# Mutating a minibinder against a Bifidobacterium IrrE-like domain

The target is an IrrE N-terminal-like domain-containing protein from Bifidobacterium, possibly just one domain of it.

Target sequence: MILIDHKAYGRGGTLPGRIMPVNGRMSYDQMLQALDHTDVHVTEDVIRDEHLTGVYDEDLKTILIDSRMTNVQKRCTLVHELVHWKHGDQGCSSWLGQHEENRAQQETALLLISPDAYRRAEHECDADPYSMACQLDVTMFVLNTYQRMLHNGLCGCS

Starting minibinder, 63 residues: MEYKPLEFKSKIFGRTITRYVIHEDGKTKVKLIIEYNGREFEINFESPPREDIKGPRVFLSRI

Predicted complex (target, then binder):
């Protein structure tokens, strides 16, 4: 008889044996190479949707990336889908799926942007957001997510 | 030439997702049909063979 440890899901946010295999210093191609030792598979195809860039399928351990994107966009999207893989996110309902998506957005921003890199970019770019996103090698969406987290952290002291 | 589709319907971000799975030539071929606001589009991809597929658990991600 095999005991199922339901507490392995959702407790502390990661599944056993799923450790984020990439970091914010890697290019998209370096991230793909880092995945060779994992059970997750990445493929690319056109996603014909106005706002969606990636898909993660937990049953297949497979990430789909919209092939039309730039390498910066692919890098950010890949990290986002890897967060879903790390947590075993299943999207069982619209409410739970929204929480899992919000968490993935936040964890992506924290992985791709370090506090030191952010402070350097803010100084060197005179806080110009587009220039900062370019220097940090992230999309404007990821930068905006990081900035919202900083604001909430500064205000969240209340 | 194929297994029966493993059909699953889910609502994620207002989208209905149907997944069809075909095991062929040592690969698992997947077709996702995504419906949103009366529009439908198809995504096709492959994965290594998986025998424990139960149904799609799919997230659609935004940038």
């Amino acid at each position: 008889m095999i005991l199922i440890d339901h507490k392995a899901y959702g407790r502390g946010g990661t599944l056993p044996g799923r450790i984020m295999p990439v970091n914010g210093r890697m290019s998209y191609d370096q991230m793909l190479q880092a995945l060779d030792h994992t059970d997750v598979h990445v493929t690319e195809d056109v996603i014909r949707d106005e706002h969606l860039t990636g898909v993660y399928d937990e049953d297949l351990k497979t990430i789909l990336i919209d092939s039309r994107m730039t390498n910066v966009q692919k890098r950010c999207t890949l990290v986002h889908e890897l967060v879903h893989w790390k947590h075993g996110d299943q999207g069982c309902s619209s409410w739970l799926g929204q929480h899992e998506e919000n968490r993935a957005q936040q964890e992506t921003a924290l992985l791709l942007i370090s506090p030191d890199a952010y402070r350097r970019a803010e100084h060197e770019c005179d806080a110009d957001p587009y220039s900062m996103a370019c220097q940090l090698d992230v999309t404007m969406f990821v930068l905006n997510t990081y900035q919202r987290m900083l604001h909430n952290g500064l205000c969240g002291c209340s | 030439m194929e297994y029966k589709p493993l059909e699953f319907k889910s609502k994620i971000f207002g989208r209905t997702i149907t997944r069809y799975v075909i095991h062929e030539d040592g690969k698992t071929k997947v077709k996702l049909i995504i419906e949103y606001n009366g529009r439908e589009f198809e995504i096709n991809f492959e994965s290594p063979p998986r025998e424990d597929i139960k149904g799609p658990r799919v997230f659609l991600s935004r940038i």

The binder's fifth strand pairs, backbone to backbone, with the target strand running from Thr53 to Tyr56. Its fourth strand lays hydrophobic side chains on the target's Ile47, Leu60 and Leu64, while binder Arg15, Arg19 and Arg57 form salt bridges with target aspartates. Every structure and binding effect here is computed, not measured.

Each variant is built on the best design so far and compared with it. All mutations are in the binder.

## Glu46→Val/Ile53→Trp

What happens when two contact residues become more hydrophobic? Binder Glu46, on the fourth strand, makes a backbone hydrogen bond to target His41, and loop residue Ile53 rests on target Leu60.

The pair is predicted to be damaging and is dropped. The binder can no longer be placed reliably, so there are no contacts to explain why.

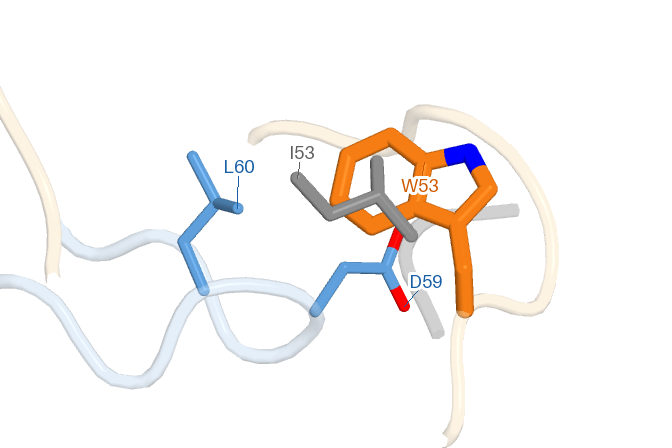
Ile53→Trp near target Asp59 and Leu60, with the old side chain gray, the new one orange and target residues blue. Each close-up shows one of several predicted models, with close polar atoms joined by dashes; the discussion ignores those that don't recur across predictions.

## Lys11→Asp

Does reversing a charge on the first strand matter? Binder Lys11 only grazes target Ser94.

Predicted affinity rises, and Asp11 is kept. It sits against target Ser94 and hydrogen-bonds to its backbone, plausibly because a carboxylate can accept a bond from a backbone NH, which lysine's amine cannot.

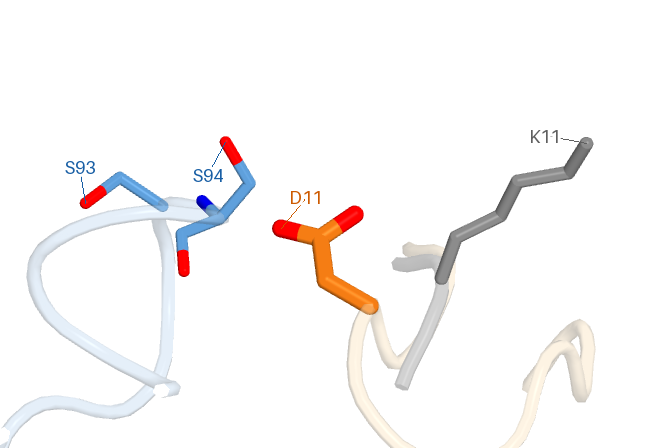
Lys11→Asp beside target Ser93 and Ser94, with the old binder overlaid on the new pose.

## Ser10→Gln/Ile12→Gln/Pro56→Leu

How do two glutamines and a leucine fare? Binder Ser10 has no lasting contact. In the loops, Ile12 lies on target Gly97, Gln98 and Glu101, and Pro56 brushes target Gln90 and Cys92.

The trio is predicted to be advantageous and carries forward. Gln10 skims target Ser93, Gln12 retains target Gly97 and Gln98, and Leu56 makes a backbone hydrogen bond to target Asp59. Removing proline frees a backbone NH, which may help, though credit cannot be divided. Binder Asp11's new bond and Arg15's salt bridge both disappear.

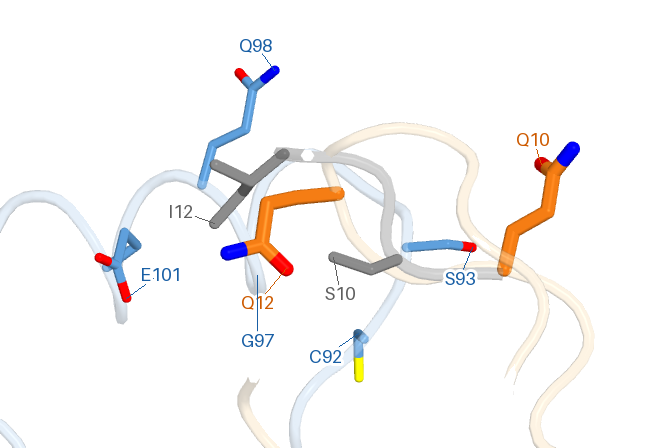
Ile12→Gln and Ser10→Gln with target Cys92, Ser93, Gly97, Gln98 and Glu101.

## Arg19→Lys/Glu46→Gln/Leu60→Arg

What about changing three strands at once? Binder Arg19 bridges to target Asp57 and Asp59, Glu46 now only skirts target His41, Thr43 and Thr62, and binder Leu60 nestles against target Leu52 and Val55.

Predicted affinity falls steeply, no dependable pose emerges, and the variant is discarded. Putting arginine's charge against a hydrophobic patch is the likeliest cause, but that mutation is not isolated.

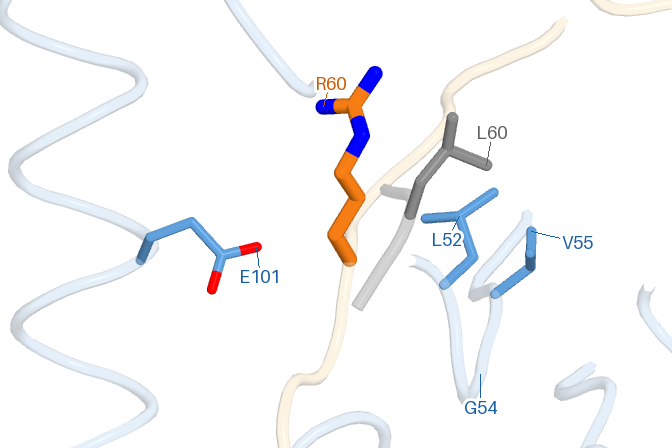
Leu60→Arg among target Leu52, Gly54, Val55 and Glu101.

## Gly55→Asp

Can the loop before the fifth strand take an acid? Binder Gly55 makes a backbone hydrogen bond to target Asp59.

Here the mutation is predicted to be severely damaging, so glycine stays. Asp55 keeps the bond but brings like charges together, and binder Leu56 and Arg57 lose their backbone bonds to target Asp59. The loop may have shifted.

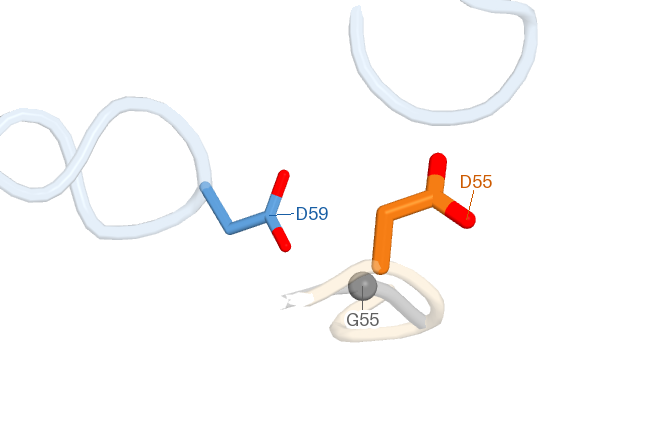
Gly55→Asp next to target Asp59.

## Gly55→Arg

And the opposite charge? Arginine replaces the same binder glycine, whose backbone bonds to target Asp59.

Again predicted affinity falls sharply, and glycine remains. Arg55 keeps the backbone bond but forms no salt bridge, while binder Leu56 loses its bond to target Asp59. Repulsion cannot explain both results; in this design, the loop may need glycine's small size or flexibility.

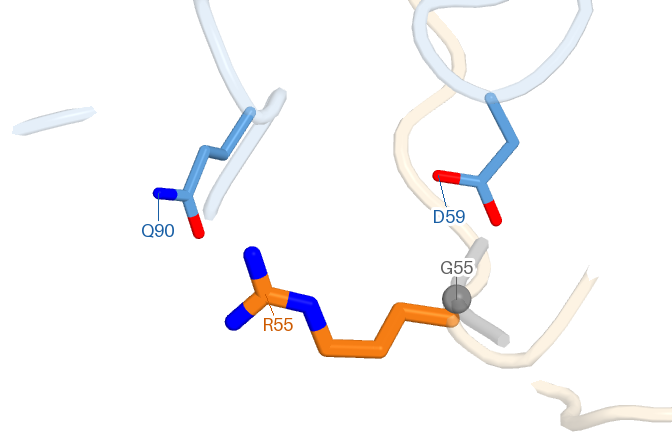
Gly55→Arg with target Asp59 and Gln90.

## Gln10→Gly/Asn44→Asp/Arg50→Tyr

What do two light contacts and a firmer one contribute? Binder Gln10 grazes target Ser93, and Asn44 grazes target Asp45. Loop residue Arg50 leans on target Leu60 and hydrogen-bonds to the backbone there and at target Asp39.

This combination is predicted to be damaging and is set aside. None of the new residues holds a contact. Arg50 had the most to lose, and tyrosine cannot copy its several hydrogen-bond donors, making it the main suspect.

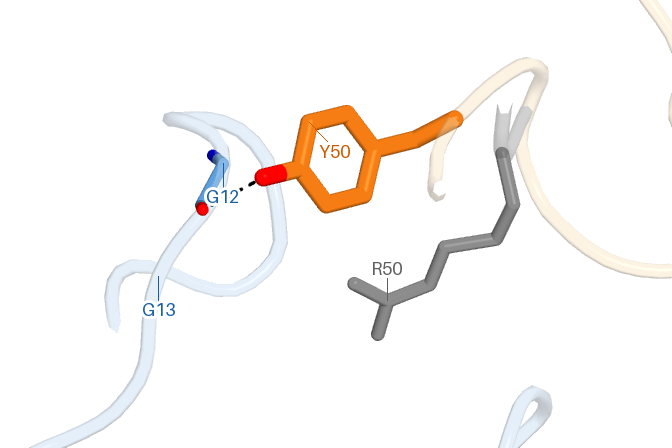
Arg50→Tyr near target Gly12 and Gly13, with the old binder overlaid on the new pose.

## Phe13→Asn/Ile63→Ala

What follows from trimming two hydrophobic residues? Binder Phe13, in a loop, has no stable contact. The terminal Ile63 touches target Cys76, Thr77, His80 and Phe141, and its backbone bonds to target Thr53.

Predicted affinity rises, and both mutations stay. Asn13 makes no contact either. Ala63 keeps target Thr53, Thr77 and His80 and adds a backbone bond to target Thr139. A smaller side chain may let the terminus settle, although removing an unused phenylalanine could also help.

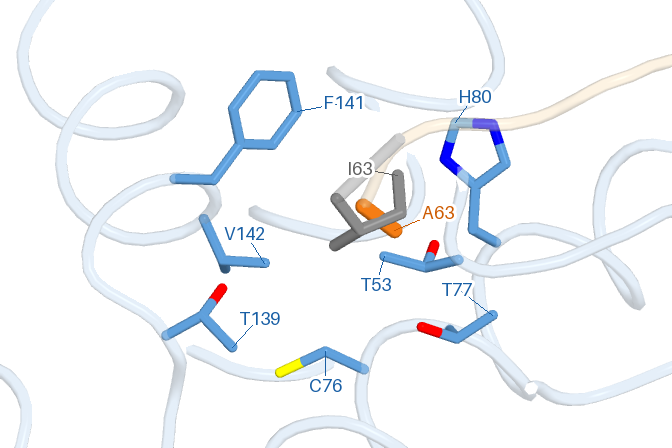
Ile63→Ala amid target Thr53, Cys76, Thr77, His80, Thr139, Phe141 and Val142.

## Thr28→Val/Asn44→Tyr/Gly55→Asp

How does the updated design respond at three marginal contacts? Binder Thr28, on the third strand, brushes target Leu60, while Asn44 and Gly55 lightly touch target Asp45 and Asp59, respectively.

The set is predicted to be strongly damaging and goes no further. Val28 settles on target Leu60, Tyr44 stays peripheral, and Asp55 makes a backbone bond to target Asp59 as binder Arg57 loses its own. That echoes the earlier Asp55 variant, without proving the cause.

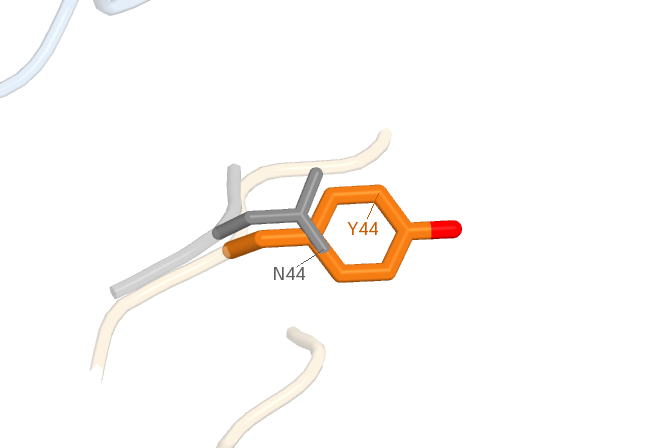
Asn44→Tyr, with no target residue close enough to draw.

## Thr28→Val

What does the valine do alone? Binder Thr28 sits just within reach of target Leu60.

It is predicted to be tolerated, with no clear gain, and is not adopted. Val28 touches the leucine just as lightly, so trading a hydroxyl for a methyl probably buries little extra surface.

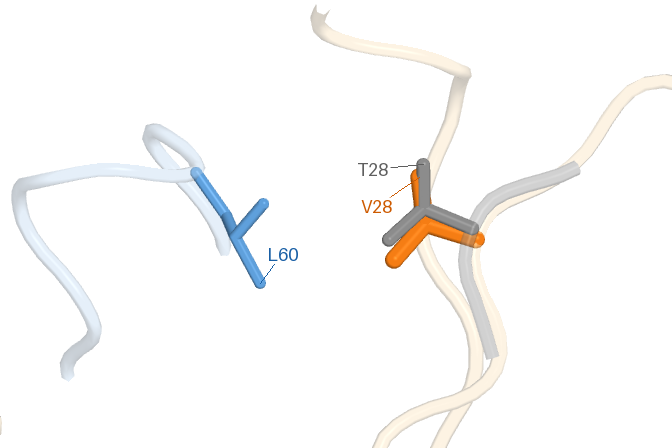
Thr28→Val beside target Leu60.

## Phe8→Ser/Ser47→Ala/Pro49→Ala

Where do three smaller side chains lead? Binder loop residues Phe8 and Pro49 have no consistent contacts, while Ser47, on the fourth strand, lies against target Leu60 and Thr62.

Together they are predicted to be advantageous, and all are retained. Ala47 keeps both neighbours, and the other two remain out of contact. Alanine may suit the largely nonpolar spot, but no new contact accounts for the gain.

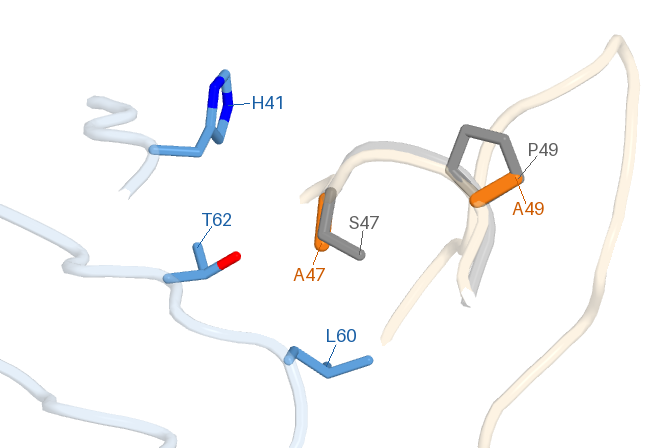
Ser47→Ala and Pro49→Ala with target His41, Leu60 and Thr62.

## Arg50→Ser/Arg57→Tyr

What happens without two loop arginines? Binder Arg50 lies on target Leu60 and Lys61 and bonds to the leucine's backbone. Arg57 rests on target Glu58, Asp59 and Gln90, with backbone bonds to the first two and a salt bridge to Asp59.

Predicted affinity falls, so both arginines stay. Ser50 scarcely reaches target Leu60. Tyr57 preserves the packing but loses the salt bridge and backbone bond to target Asp59, suggesting that covering this acidic loop is not enough.

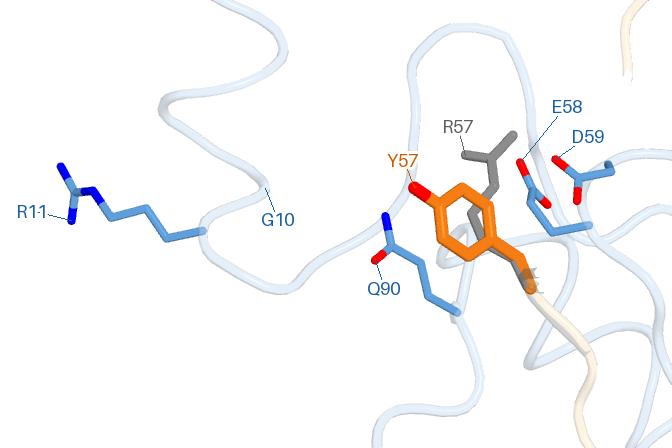
Arg57→Tyr with target Gly10, Arg11, Glu58, Asp59 and Gln90.

## His23→Gln/Asn44→Tyr

Do these two strand positions matter? Binder His23, on the second strand, has no regular contact, and Asn44 skims target Asp45.

Predicted affinity is essentially unchanged, and neither is kept. Gln23 gains no partner and Tyr44 only grazes target Asp45 and Leu64, so both seem too peripheral to contribute.

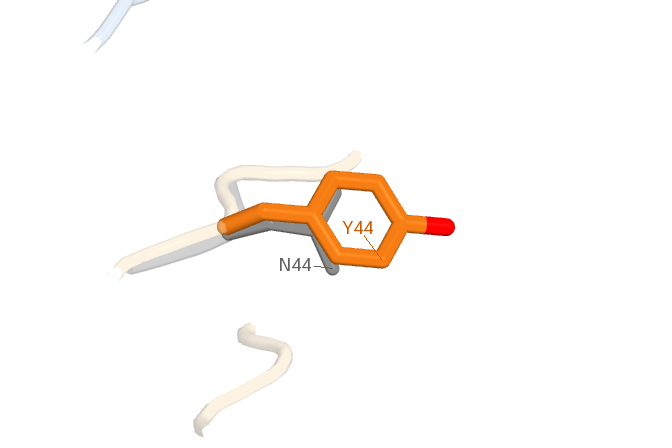
Asn44→Tyr, with no target residue near enough to show.

## Asn44→Tyr/Gly55→Asp

How does this pair behave in the current design? Binder Asn44 and Gly55 still make only glancing contact with target Asp45 and Asp59, respectively.

This time the mutations are predicted to be tolerated, though without a gain they are not adopted. Tyr44 remains marginal, and Asp55 sits near the like charge of target Asp59. Binder Arg57 keeps its bonds, unlike in the earlier Asp55 variants, so the cost may depend on how the surrounding loop settles.

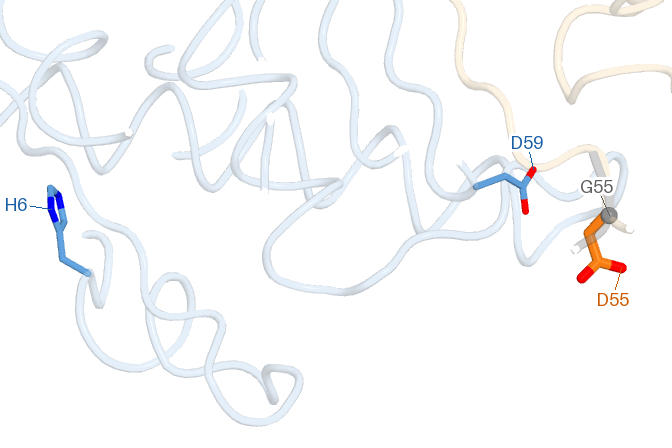
Gly55→Asp near target His6 and Asp59.

## Ile22→Lys/Thr28→Val

What if a lysine accompanies the valine? Binder Ile22, on the second strand, has no steady partner, and Thr28 grazes target Leu60.

Predicted affinity holds level, and the best design so far stands. Lys22 makes no contact and Val28 merely brushes the leucine, which fits the neutral result.

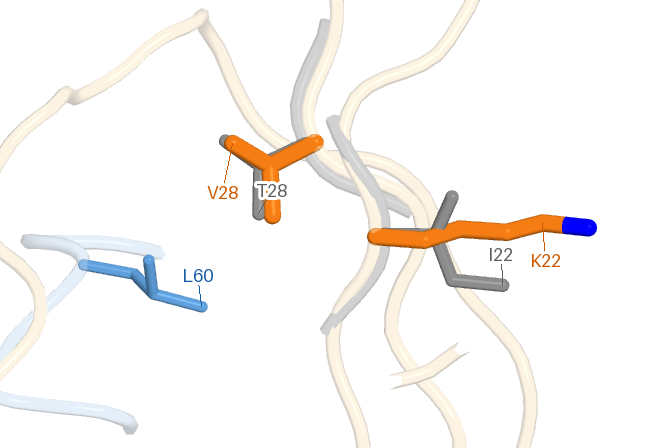
Thr28→Val and Ile22→Lys, with target Leu60.

## Asp11→Asn/Tyr20→Arg/Arg57→Lys

Can lysine stand in for arginine amid two other changes? Binder Asp11 skirts target Gly91, Cys92 and Ser93, Tyr20 has no lasting contact, and Arg57 grips target Glu58, Asp59 and Gln90.

Predicted affinity falls a long way, and the variant is dropped. Asn11 and Arg20 hold no contacts, and Lys57 trades the arginine's network for a bond to the backbone of target Cys92. Binder Lys9 and Gln12 lose their bonds to the target's Gln90–Cys92 loop. Charge alone seems insufficient at position 57, though losing Asp11 may also matter.

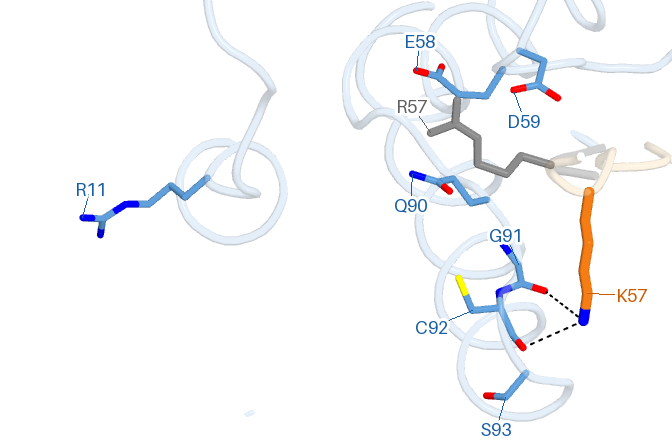
Arg57→Lys with target Arg11, Glu58, Asp59, Gln90, Gly91, Cys92 and Ser93.

## Arg19→Pro/Ile34→Val

What does a proline do in the second strand? Binder Arg19 forms salt bridges with target Asp57 and Asp59, while Ile34, on the third strand, has no stable target contact.

The pair is predicted to be advantageous and is kept, even though neither new residue holds a contact. Binder Thr28 now packs against target Leu60, and Ile43 against target Val55. A small reseating may outweigh the lost bridges, but the contacts do not settle why.

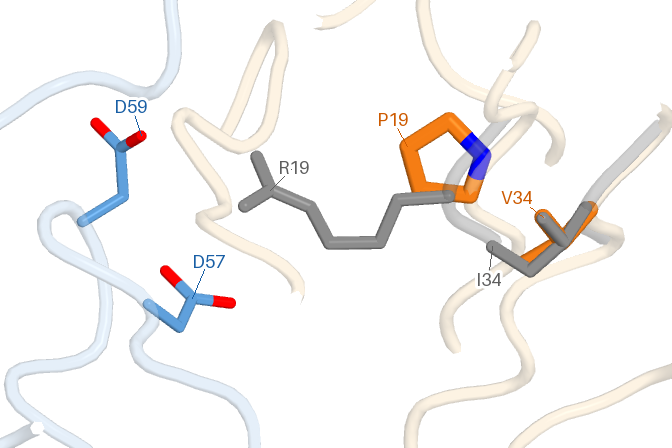
Arg19→Pro and Ile34→Val, with target Asp57 and Asp59.

## Asp11→Ile/Phe41→Gly/Arg57→Lys

How does Lys57 fare in different company? Binder Asp11 grazes target Gly91 through Ser93, Phe41 on the fourth strand covers target Asp49 and Leu52, and Arg57 holds target Glu58, Asp59 and Gln90.

These mutations are predicted to be damaging and are not kept. Ile11 and Gly41 make no steady contact, and Lys57 retains only a backbone bond to target Asp59. Binder Lys9 and Gln12 again lose their loop bonds. Both Lys57 variants also replace Asp11, and this one removes an aromatic contact, so the cause stays unresolved.

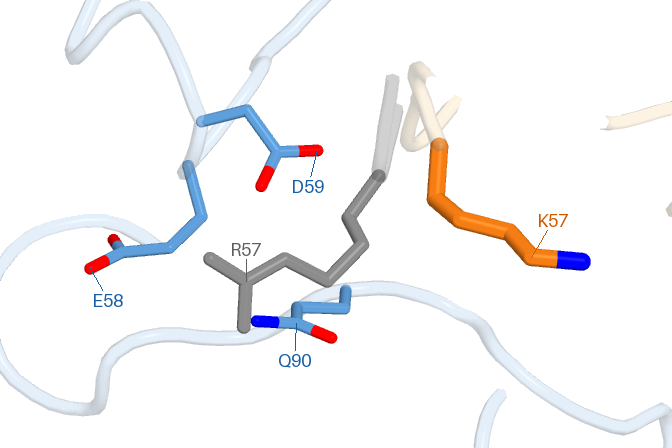
Arg57→Lys beside target Glu58, Asp59 and Gln90.

## What this target wants from a binder

The best design overall comes from the Arg19→Pro/Ile34→Val variant. Its predicted binding is far better than the starting design's, with a confidently modelled interface.

Final sequence: MEYKPLESKQDQNGRTITPYVIHEDGKTKVKLIVEYNGREFEINFEAPAREDIKGLRVFLSRA

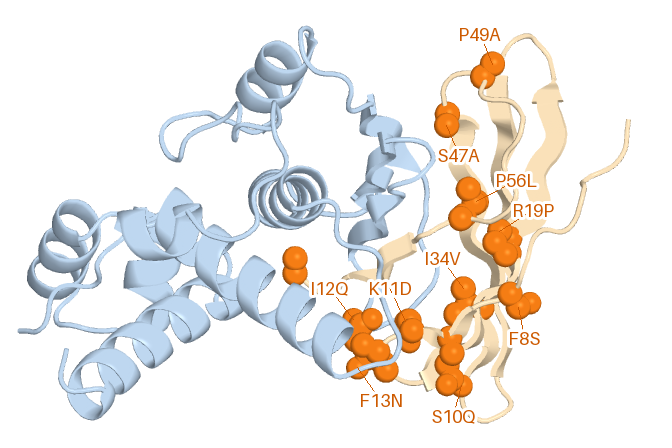
The final complex, with the target pale blue, the binder pale orange and side chains that differ from the start as orange spheres.

The predictions favor a binder strand paired with target Thr53 to Tyr56. Along it, binder Phe59 puts an aromatic ring against target His84 and its neighbours, binder Leu60 covers target Leu52 and Val55, and Ser61 hydrogen-bonds to target Glu81. Hydrophobic binder residues at 41, 43, 45 and 47 form a second contact strip. Most of these were never varied, so their support is structural.

Around that core, the predictions favor binder arginines at 50 and 57 for the target's Glu58–Leu60 loop, and polar Lys9 and Gln12, which bond to the backbone of target Gln90 through Cys92. Asp11 helps when tried alone. Small residues at binder positions 47 and 63, and polar ones replacing idle phenylalanines at 8 and 13, belong to improved combinations.

They disfavor combinations that put charge at binder position 60, strip away Phe41, or replace Arg50 or Arg57. Glycine is the safest choice tried at 55, where aspartate is tolerated in only one setting. Not every salt bridge needs preserving, however: predicted affinity rises in variants that lose those of binder Arg15 and Arg19.